The target is subunit 5 of the actin-related protein 2/3 complex from the yeast Komagataella, and the binder is a helical minibinder of 69 residues.

Target sequence: MEDWRRIDIDAYDPDFTLRPEELQPAVPEVPTEVVEQKVQQARTLVSQGKAIDALKFLLQDPPYGADSVAKDIYLLQVIETLSSVKQSDISSTIGELDADQQDVLVKYLYKGMGSGEGRKQSGILLNWFDKTIEVAGEGSIVRYLSDKRFV

Starting binder: QLSKEEKKEELREFKKTLSNAIINYAKENKGDKKKVKKLWKTFRKSMKYIFKYFFGDDDLDFDDFFDDQ

Modelled complex:
């Protein structure tokens, strides 16, 4: 038996649930120059031996509103920074991230694994992904698949 | 809200991306069979969790979905 009450309620209240093509949230535009400044800041931190600080910085307020080229530049810096963290520090580093940073981390790990440059780093990305599931739980992946703000 | 078909497509794309990453790792690390096996096990567990979250007790079967993709 079809559930007409649920269907009818959703049909009569279009503002209650966003349609799929309207699920992408509005995000502030981010000029390429701002992205490049963040990348340079993170690169400086890595060169100072502060890879964990660089990662925390990159995972805070990611440039959702940047153009695709700038987003790719930022992704490459995230991957490089992940590579700079000692393997023995990965689990503790994830534990130092807040829930929002953990969700951003999952976004970059997934994007990196699907990118041409990130495929060269599959081992690093998979290790971080495995540890993120272990520390943060599978709920982080569900939140990733449900969050339409793209890095 | 994602439709049932959109959820299936998101999960197919997630499966494809993770599978390819594990395959690339295995190509680059041919002697590391234990790590590759662990990665597949973790991946399958994650997929089953997401499948249950998206579809719950729907008529869909995880093993059929996972093995057919």
């Amino acid at each position: 038996m079809e559930d007409w009450r649920r269907i009818d309620i959703d049909a009569y209240d279009p503002d209650f649930t966003l349609r799929p093509e309207e699920l992408q949230p509005a995000v502030p535009e981010v000029p390429t120059e701002v992205v490049e400044q963040k990348v340079q800041q993170a690169r400086t931190l890595v060169s100072q031996g502060k890879a964990i600080d660089a990662l925390k910085f990159l995972l805070q307020d990611p440039p959702y509103g940047a153009d695709s080229v700038a987003k790719d530049i930022y992704l490459l810096q995230v991957i490089e920074t992940l590579s700079s963290v000692k393997q023995s520090d990965i689990s503790s580093t994830i534990g130092e991230l807040d829930a929002d940073q953990q969700d951003v981390l999952v976004k970059y790990l997934y994007k990196g694994m699907g990118s041409g440059e990130g495929r060269k780093q599959s081992g690093i990305l998979l290790n971080w992904f495995d540890k993120t599931i272990e520390v943060a739980g599978e709920g982080s992946i569900v939140r990733y698949l449900s969050d339409k703000r793209f890095v | 809200q994602l439709s049932k078909e959109e959820k299936k497509e998101e999960l197919r794309e997630f499966k494809k991306t993770l599978s390819n990453a594990i395959i690339n790792y295995a190509k680059e690390n041919k002697g590391d069979k234990k790590k590759v096996k662990k990665l597949w096990k973790t991946f399958r567990k994650s997929m089953k969790y997401i499948f249950k979250y998206f579809f719950g007790d729907d008529d869909l079967d995880f093993d059929d979905f996972f093995d057919d993709q």

The site is a helical surface of the target where the hydrophobic Y110, M113, L126, F129, I133, I141, V142 and L145 lie among charged residues such as R119, D130 and E138. The binder meets it with helices 1 and 2. All structures here are predictions, and every change in binding is computed from them rather than measured.

Each trial mutates the template, meaning the best design so far, and is compared with it. Mutations are always in the binder, and contact partners numbered above 100 belong to the target.

Problem 1. What does L18Y/I50L, with one mutation in each of helices 1 and 2, do to the starting design?

Solution. Predicted affinity rises, and this variant becomes the template. L18 lies against M113 and F129, whereas Y18 lies against L126 and F129. Position 50 keeps I141 and trades L145 for V142. The larger ring may cover the hydrophobic surface better, though either mutation could account for the gain.

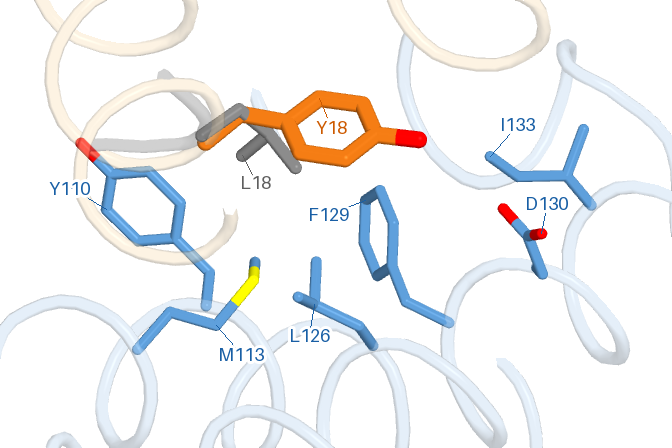
L18Y near M113, L126 and F129, with the old side chain in gray, the new one in orange and target residues in blue. In every panel, a dashed line is a polar contact in that particular model; the text follows the consensus of the predictions, so the two can differ.

Problem 2. How does E10M/F14V in helix 1 compare with the template?

Solution. It scores below the template and is dropped. M10 gives up a salt bridge to K148 and rests against L145. F14 spans Y110, F129, I141 and L145, but the shorter V14 reaches only Y110 and L145. Uncovering F129 and I141 is a plausible cost, although the lost salt bridge may contribute.

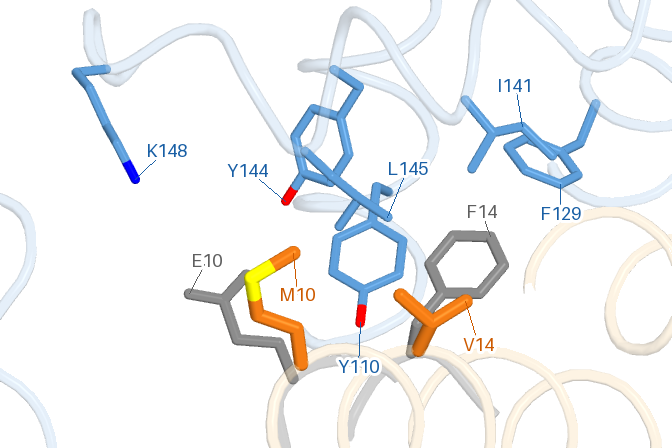
F14V and E10M with the target's Y110, F129, I141, L145 and K148.

Problem 3. What follows from A21Q in helix 1 together with F54I in helix 2?

Solution. Predicted affinity falls sharply, so the template stays. A21 normally nestles against M113 and L126, and F54 against L145. The variant cannot be placed reliably on the target, leaving its contacts unknown. Glutamine may be too large for the space alanine occupies, and isoleucine may cover L145 less well than a ring.

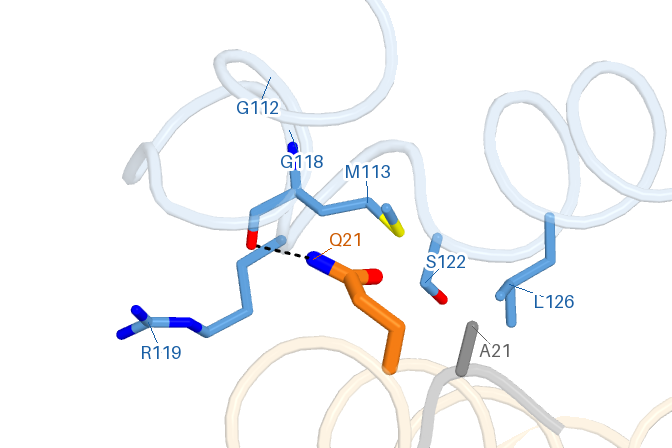
A21Q beside the target's M113, S122 and L126.

Problem 4. Both mutations of E13S/Y18E lie in helix 1. What is their effect?

Solution. The pair is expected to hurt and is discarded. E13 only grazes Y110, while Y18 covers L126 and F129. The variant's placement is uncertain, but a carboxylate at 18 would face hydrophobic residues and the like-charged D130, making Y18E the likelier cause.

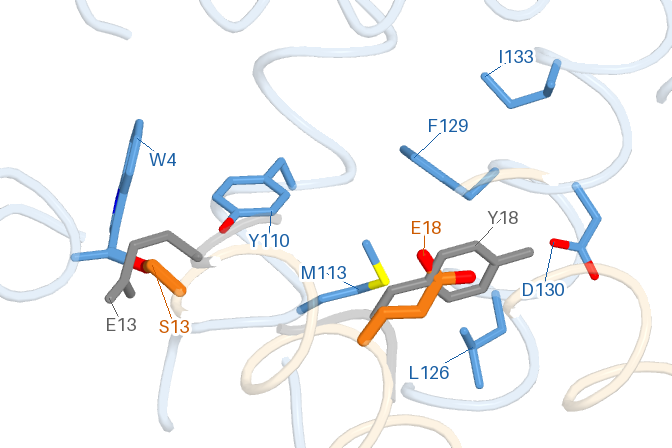
Y18E and E13S with the target's Y110, L126, F129 and D130.

Problem 5. Y25T/L50Y removes a ring from helix 1 and adds one to helix 2. How does it fare?

Solution. It scores far below the template, which is retained. Y25 lies over G123 and L126, and L50 sits against I141 and V142. No dependable arrangement emerges for the variant. Threonine may be too short to cover the surface that glycine leaves open, while tyrosine may crowd position 50.

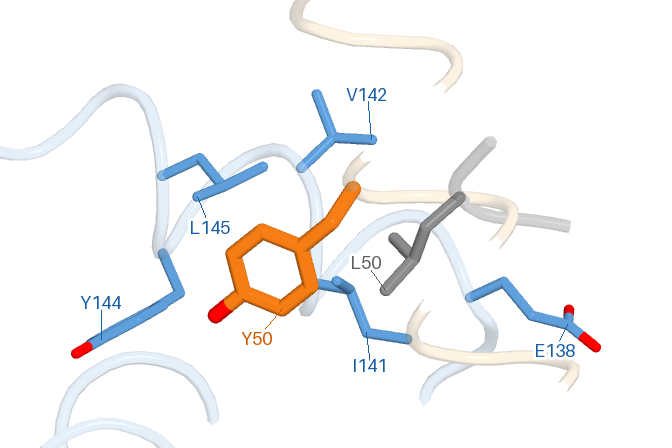
L50Y next to the target's I141, V142 and L145.

Problem 6. What happens with E13A in helix 1 and Y49Q in helix 2?

Solution. The mutations are expected to reduce affinity, and neither is kept. A13 brushes Y110 as E13 does, and Q49 lies against E138 as Y49 does. With the partners unchanged, the contacts do not explain the decline.

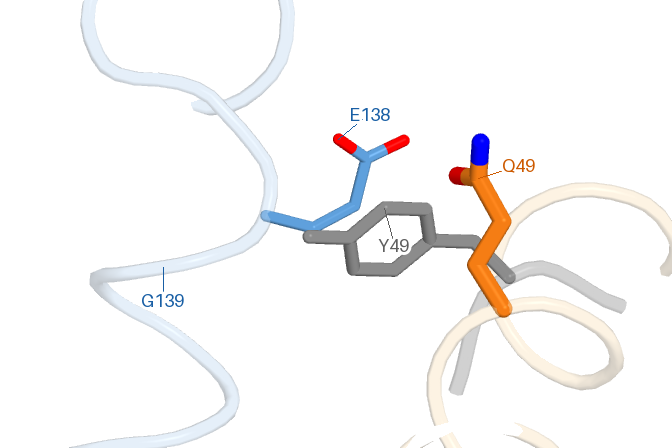
Y49Q near the target's E138 and G139.

Problem 7. E10L/Y49F removes a charge from helix 1 and a hydroxyl from helix 2. Which way does the prediction move?

Solution. Predicted affinity rises, and both mutations enter the template. L10 loses the K148 salt bridge and makes only light contact with L145, while F49 stays against E138. The contacts offer no clear cause, though the more hydrophobic side chains may be easier to bury. The salt bridge appears dispensable, which points toward F14V as the trouble in trial 2.

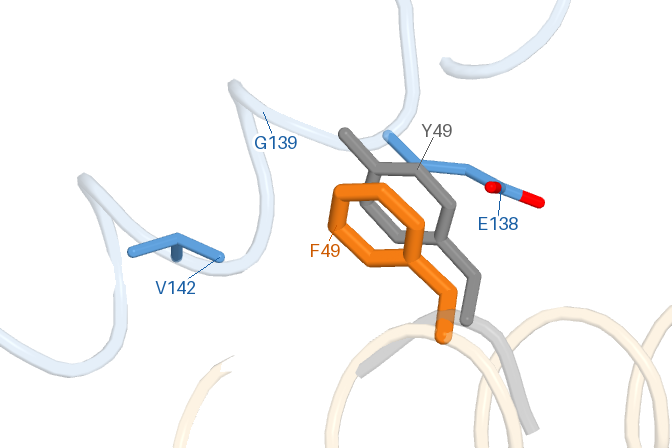
Y49F with the target's E138, G139 and V142.

Problem 8. What comes of pairing E28Q in helix 1 with F54Y in helix 2?

Solution. The pair is expected to enhance affinity greatly and is carried forward. E28 has no steady partner, but Q28 hydrogen-bonds to the backbone of R119. An amide can donate a hydrogen bond, which a carboxylate cannot. Y54 keeps the contact with L145. The binder also shifts on the target, so the gain cannot be assigned to the new bond alone.

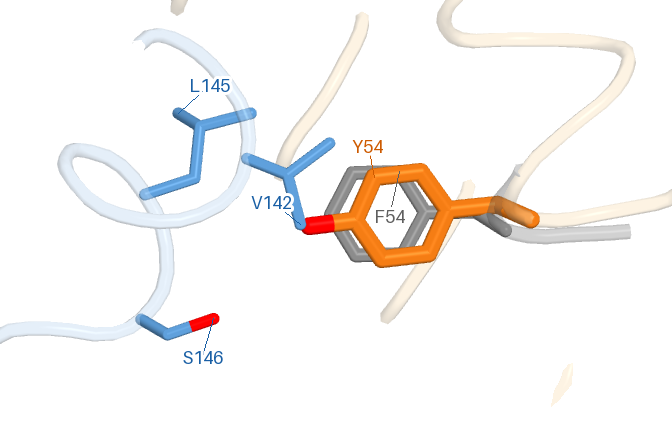
F54Y beside the target's V142, L145 and S146.

Problem 9. How does the template respond to F49Y/Y54Q, both in helix 2?

Solution. Predicted affinity falls steeply, and the variant is set aside. Y49 still lies against E138, but Q54 hardly reaches L145. The binder moves: its F14 picks up Y144 and its T42 bonds to D130, while its Y18 loses a hydrogen bond to D130 present in the template. Since earlier templates accommodate Y49, losing the ring at 54 is the stronger suspect.

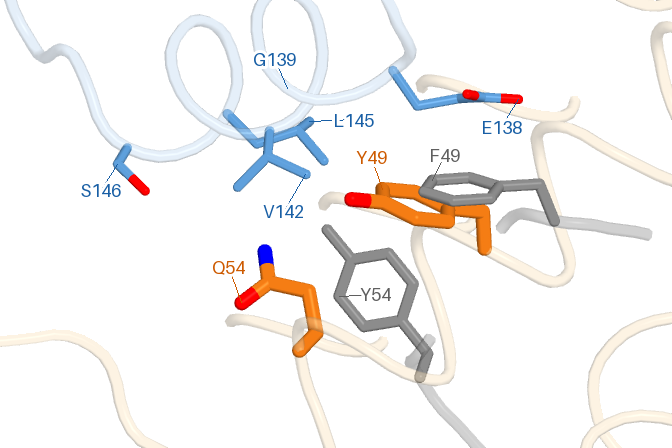
F49Y and Y54Q with the target's E138, V142 and L145.

Problem 10. What is the effect of A21K in helix 1 combined with S46N in helix 2?

Solution. The combination scores far below the template and is not adopted. A21 sits against M113 and L126, whereas S46 only skims E138 and I141. The variant has no trustworthy placement. Both trials that lengthen residue 21 end this way, suggesting a tight space there, although each includes a second mutation.

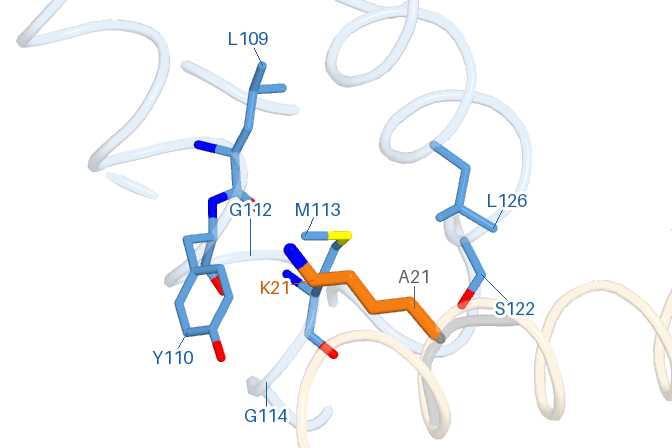
A21K, with the variant laid onto the earlier design's pose, near the target's M113, S122 and L126.

Problem 11. L10N/F49N puts an asparagine in each of helices 1 and 2. What results?

Solution. This is expected to hurt badly, so the template stands. L10, by now settled against L145, gives way to a side chain that scarcely meets it. N49 stays against E138 and adds a hydrogen bond to it, and the binder shifts. That bond probably fails to repay the loss of hydrophobic surface at the two positions.

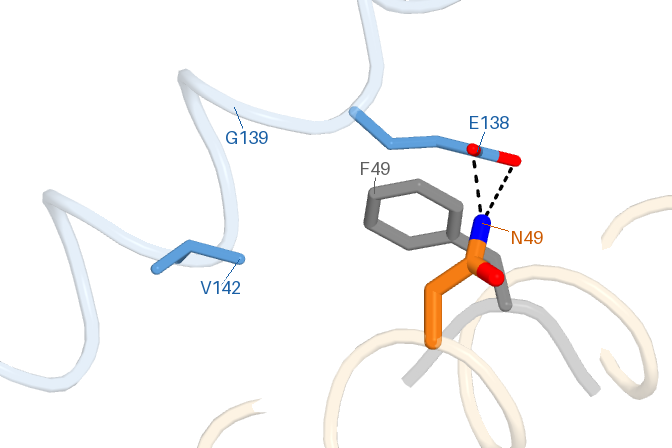
F49N near the target's E138, G139 and V142.

Problem 12. How does E13Q/Y18Q, with two glutamines in helix 1, compare?

Solution. Predicted affinity falls, and both mutations are dropped. The template's backbone hydrogen bond between E13 and Y110 fades to a glancing contact. Q18 touches M113 and F129 but loses L126 and the bond to D130. Tyrosine may suit this spot because it offers both a broad ring and a polar tip.

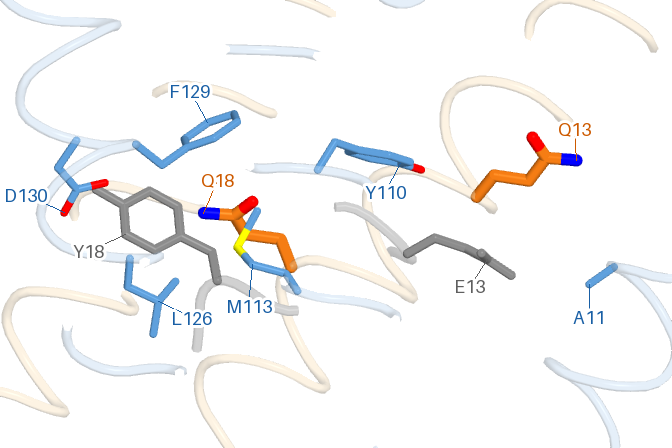
Y18Q and E13Q with the target's Y110, M113, L126, F129 and D130.

Problem 13. I22V/S46Y shrinks a side chain in helix 1 and enlarges one in helix 2. What is predicted?

Solution. The pair is expected to help and forms the new template. V22 keeps the contact with L126. Where S46 only skims the target, Y46 lies against F129, I133, E138 and I141 and hydrogen-bonds to D130. Elsewhere, the binder's Y18 gains M113 and its F49 gains G139, while its F14 loses L145. Filling the space at 46 is the likely benefit, though it is not tested alone.

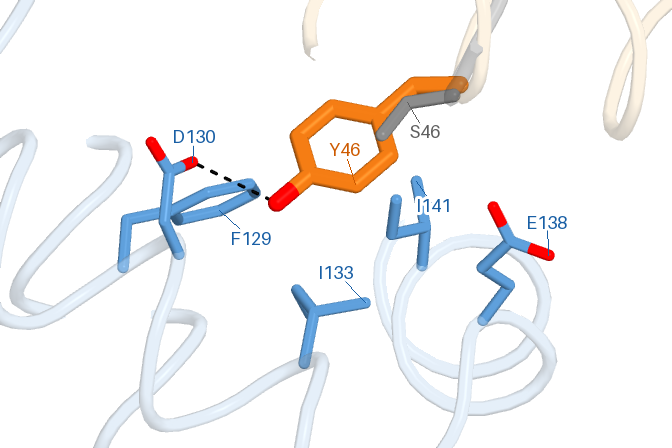
S46Y among the target's F129, D130, I133, E138 and I141.

Problem 14. What does T42S in helix 2 do alongside F66Y in helix 3?

Solution. The variant scores about level with the template, which stays. Both residues at 42 only brush D130, and neither ring at 66 holds a steady contact. The binder's K45 gains contact with E138 while its T17 loses a hydrogen bond to Y110, changes that may be minor or may cancel.

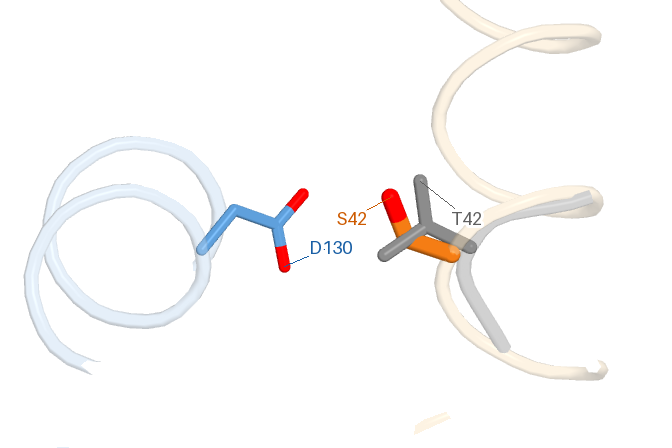
T42S near the target's D130.

Problem 15. L2M lies in the N-terminal loop and V36I in helix 2. What is their joint effect?

Solution. Predicted affinity is essentially unchanged, and neither is kept. These positions have no lasting contact with the target before or after, which probably explains why the conservative swaps matter so little.

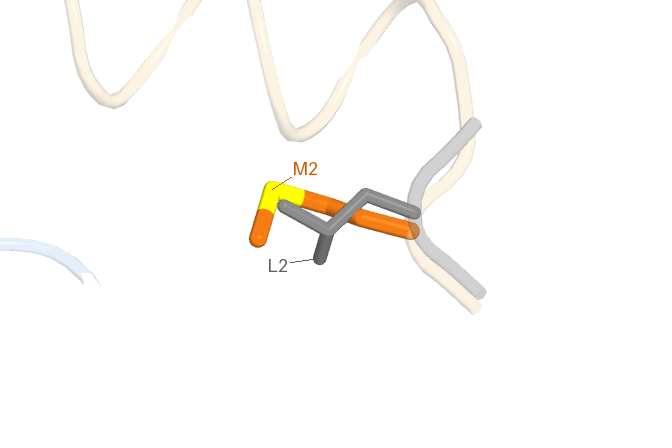
L2M, with no target residue close enough to be drawn.

Problem 16. How does K45R/Y53H, in helix 2, compare with the template?

Solution. It scores about the same, so the template is retained. K45 has only a faint contact with E138, whereas R45 forms a salt bridge to it. H53 rests against V142 as Y53 does. An exposed salt bridge may add little because water competes for both charges, or the smaller ring may offset a gain.

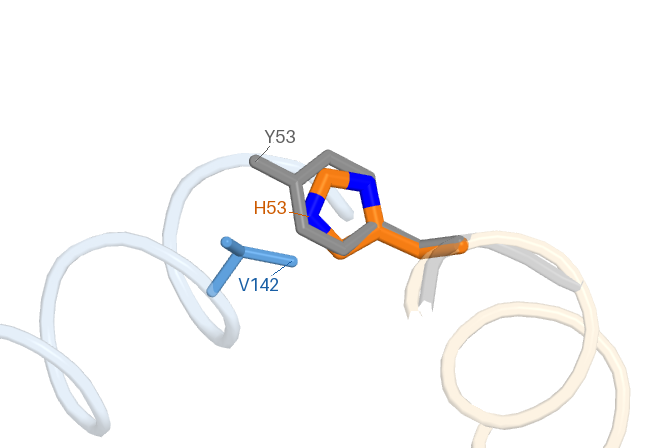
Y53H beside the target's V142.

The best design overall comes from trial 13 and carries E10L/L18Y/I22V/E28Q/S46Y/Y49F/I50L/F54Y. It scores far above the start, and its interface is predicted with confidence.

Final binder: QLSKEEKKELLREFKKTYSNAVINYAKQNKGDKKKVKKLWKTFRKYMKFLFKYYFGDDDLDFDDFFDDQ

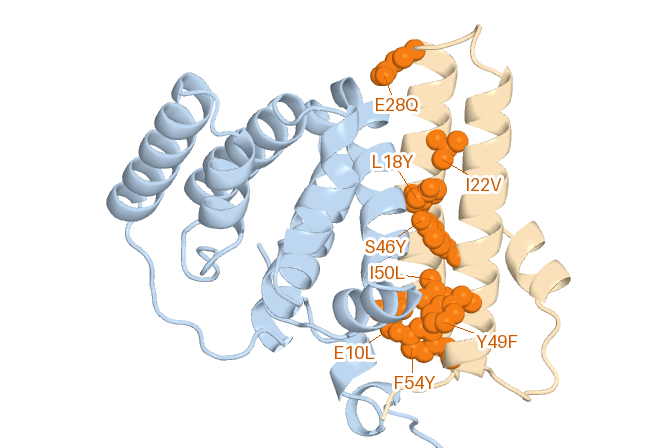
The final complex, with the target in pale blue, the binder in pale orange and side chains that differ from the start as orange spheres.

For this target, the predictions favor broad hydrophobic coverage with a few well-placed hydrogen bonds, bearing in mind that every mutation is tested in a pair. In binder helix 1, they favor F14 over Y110, F129 and I141, with T17 bonding to Y110. Y18 covers M113, L126 and F129 and bonds to D130. A small A21 fits against M113 and L126, V22 meets L126, Y25 lies over G123, and Q28 reaches the R119 backbone.

In helix 2, they favor Y46 across F129, I133, E138 and I141, also bonding to D130, with F49 against E138, G139 and V142. An aliphatic L50 suits I141 and L145, L39 meets L126, and a ring at 53 covers V142. Leucine at 10 and tyrosine at 54 accompany gains, although neither is a main contact in the final model.

The predictions disfavor long side chains at 21, tyrosine at 50, and smaller or more polar non-aromatic replacements for the rings at 14, 18, 25, 49 and 54. Adding a salt bridge or hydrogen bond to E138 brings no predicted gain in the pairs tried.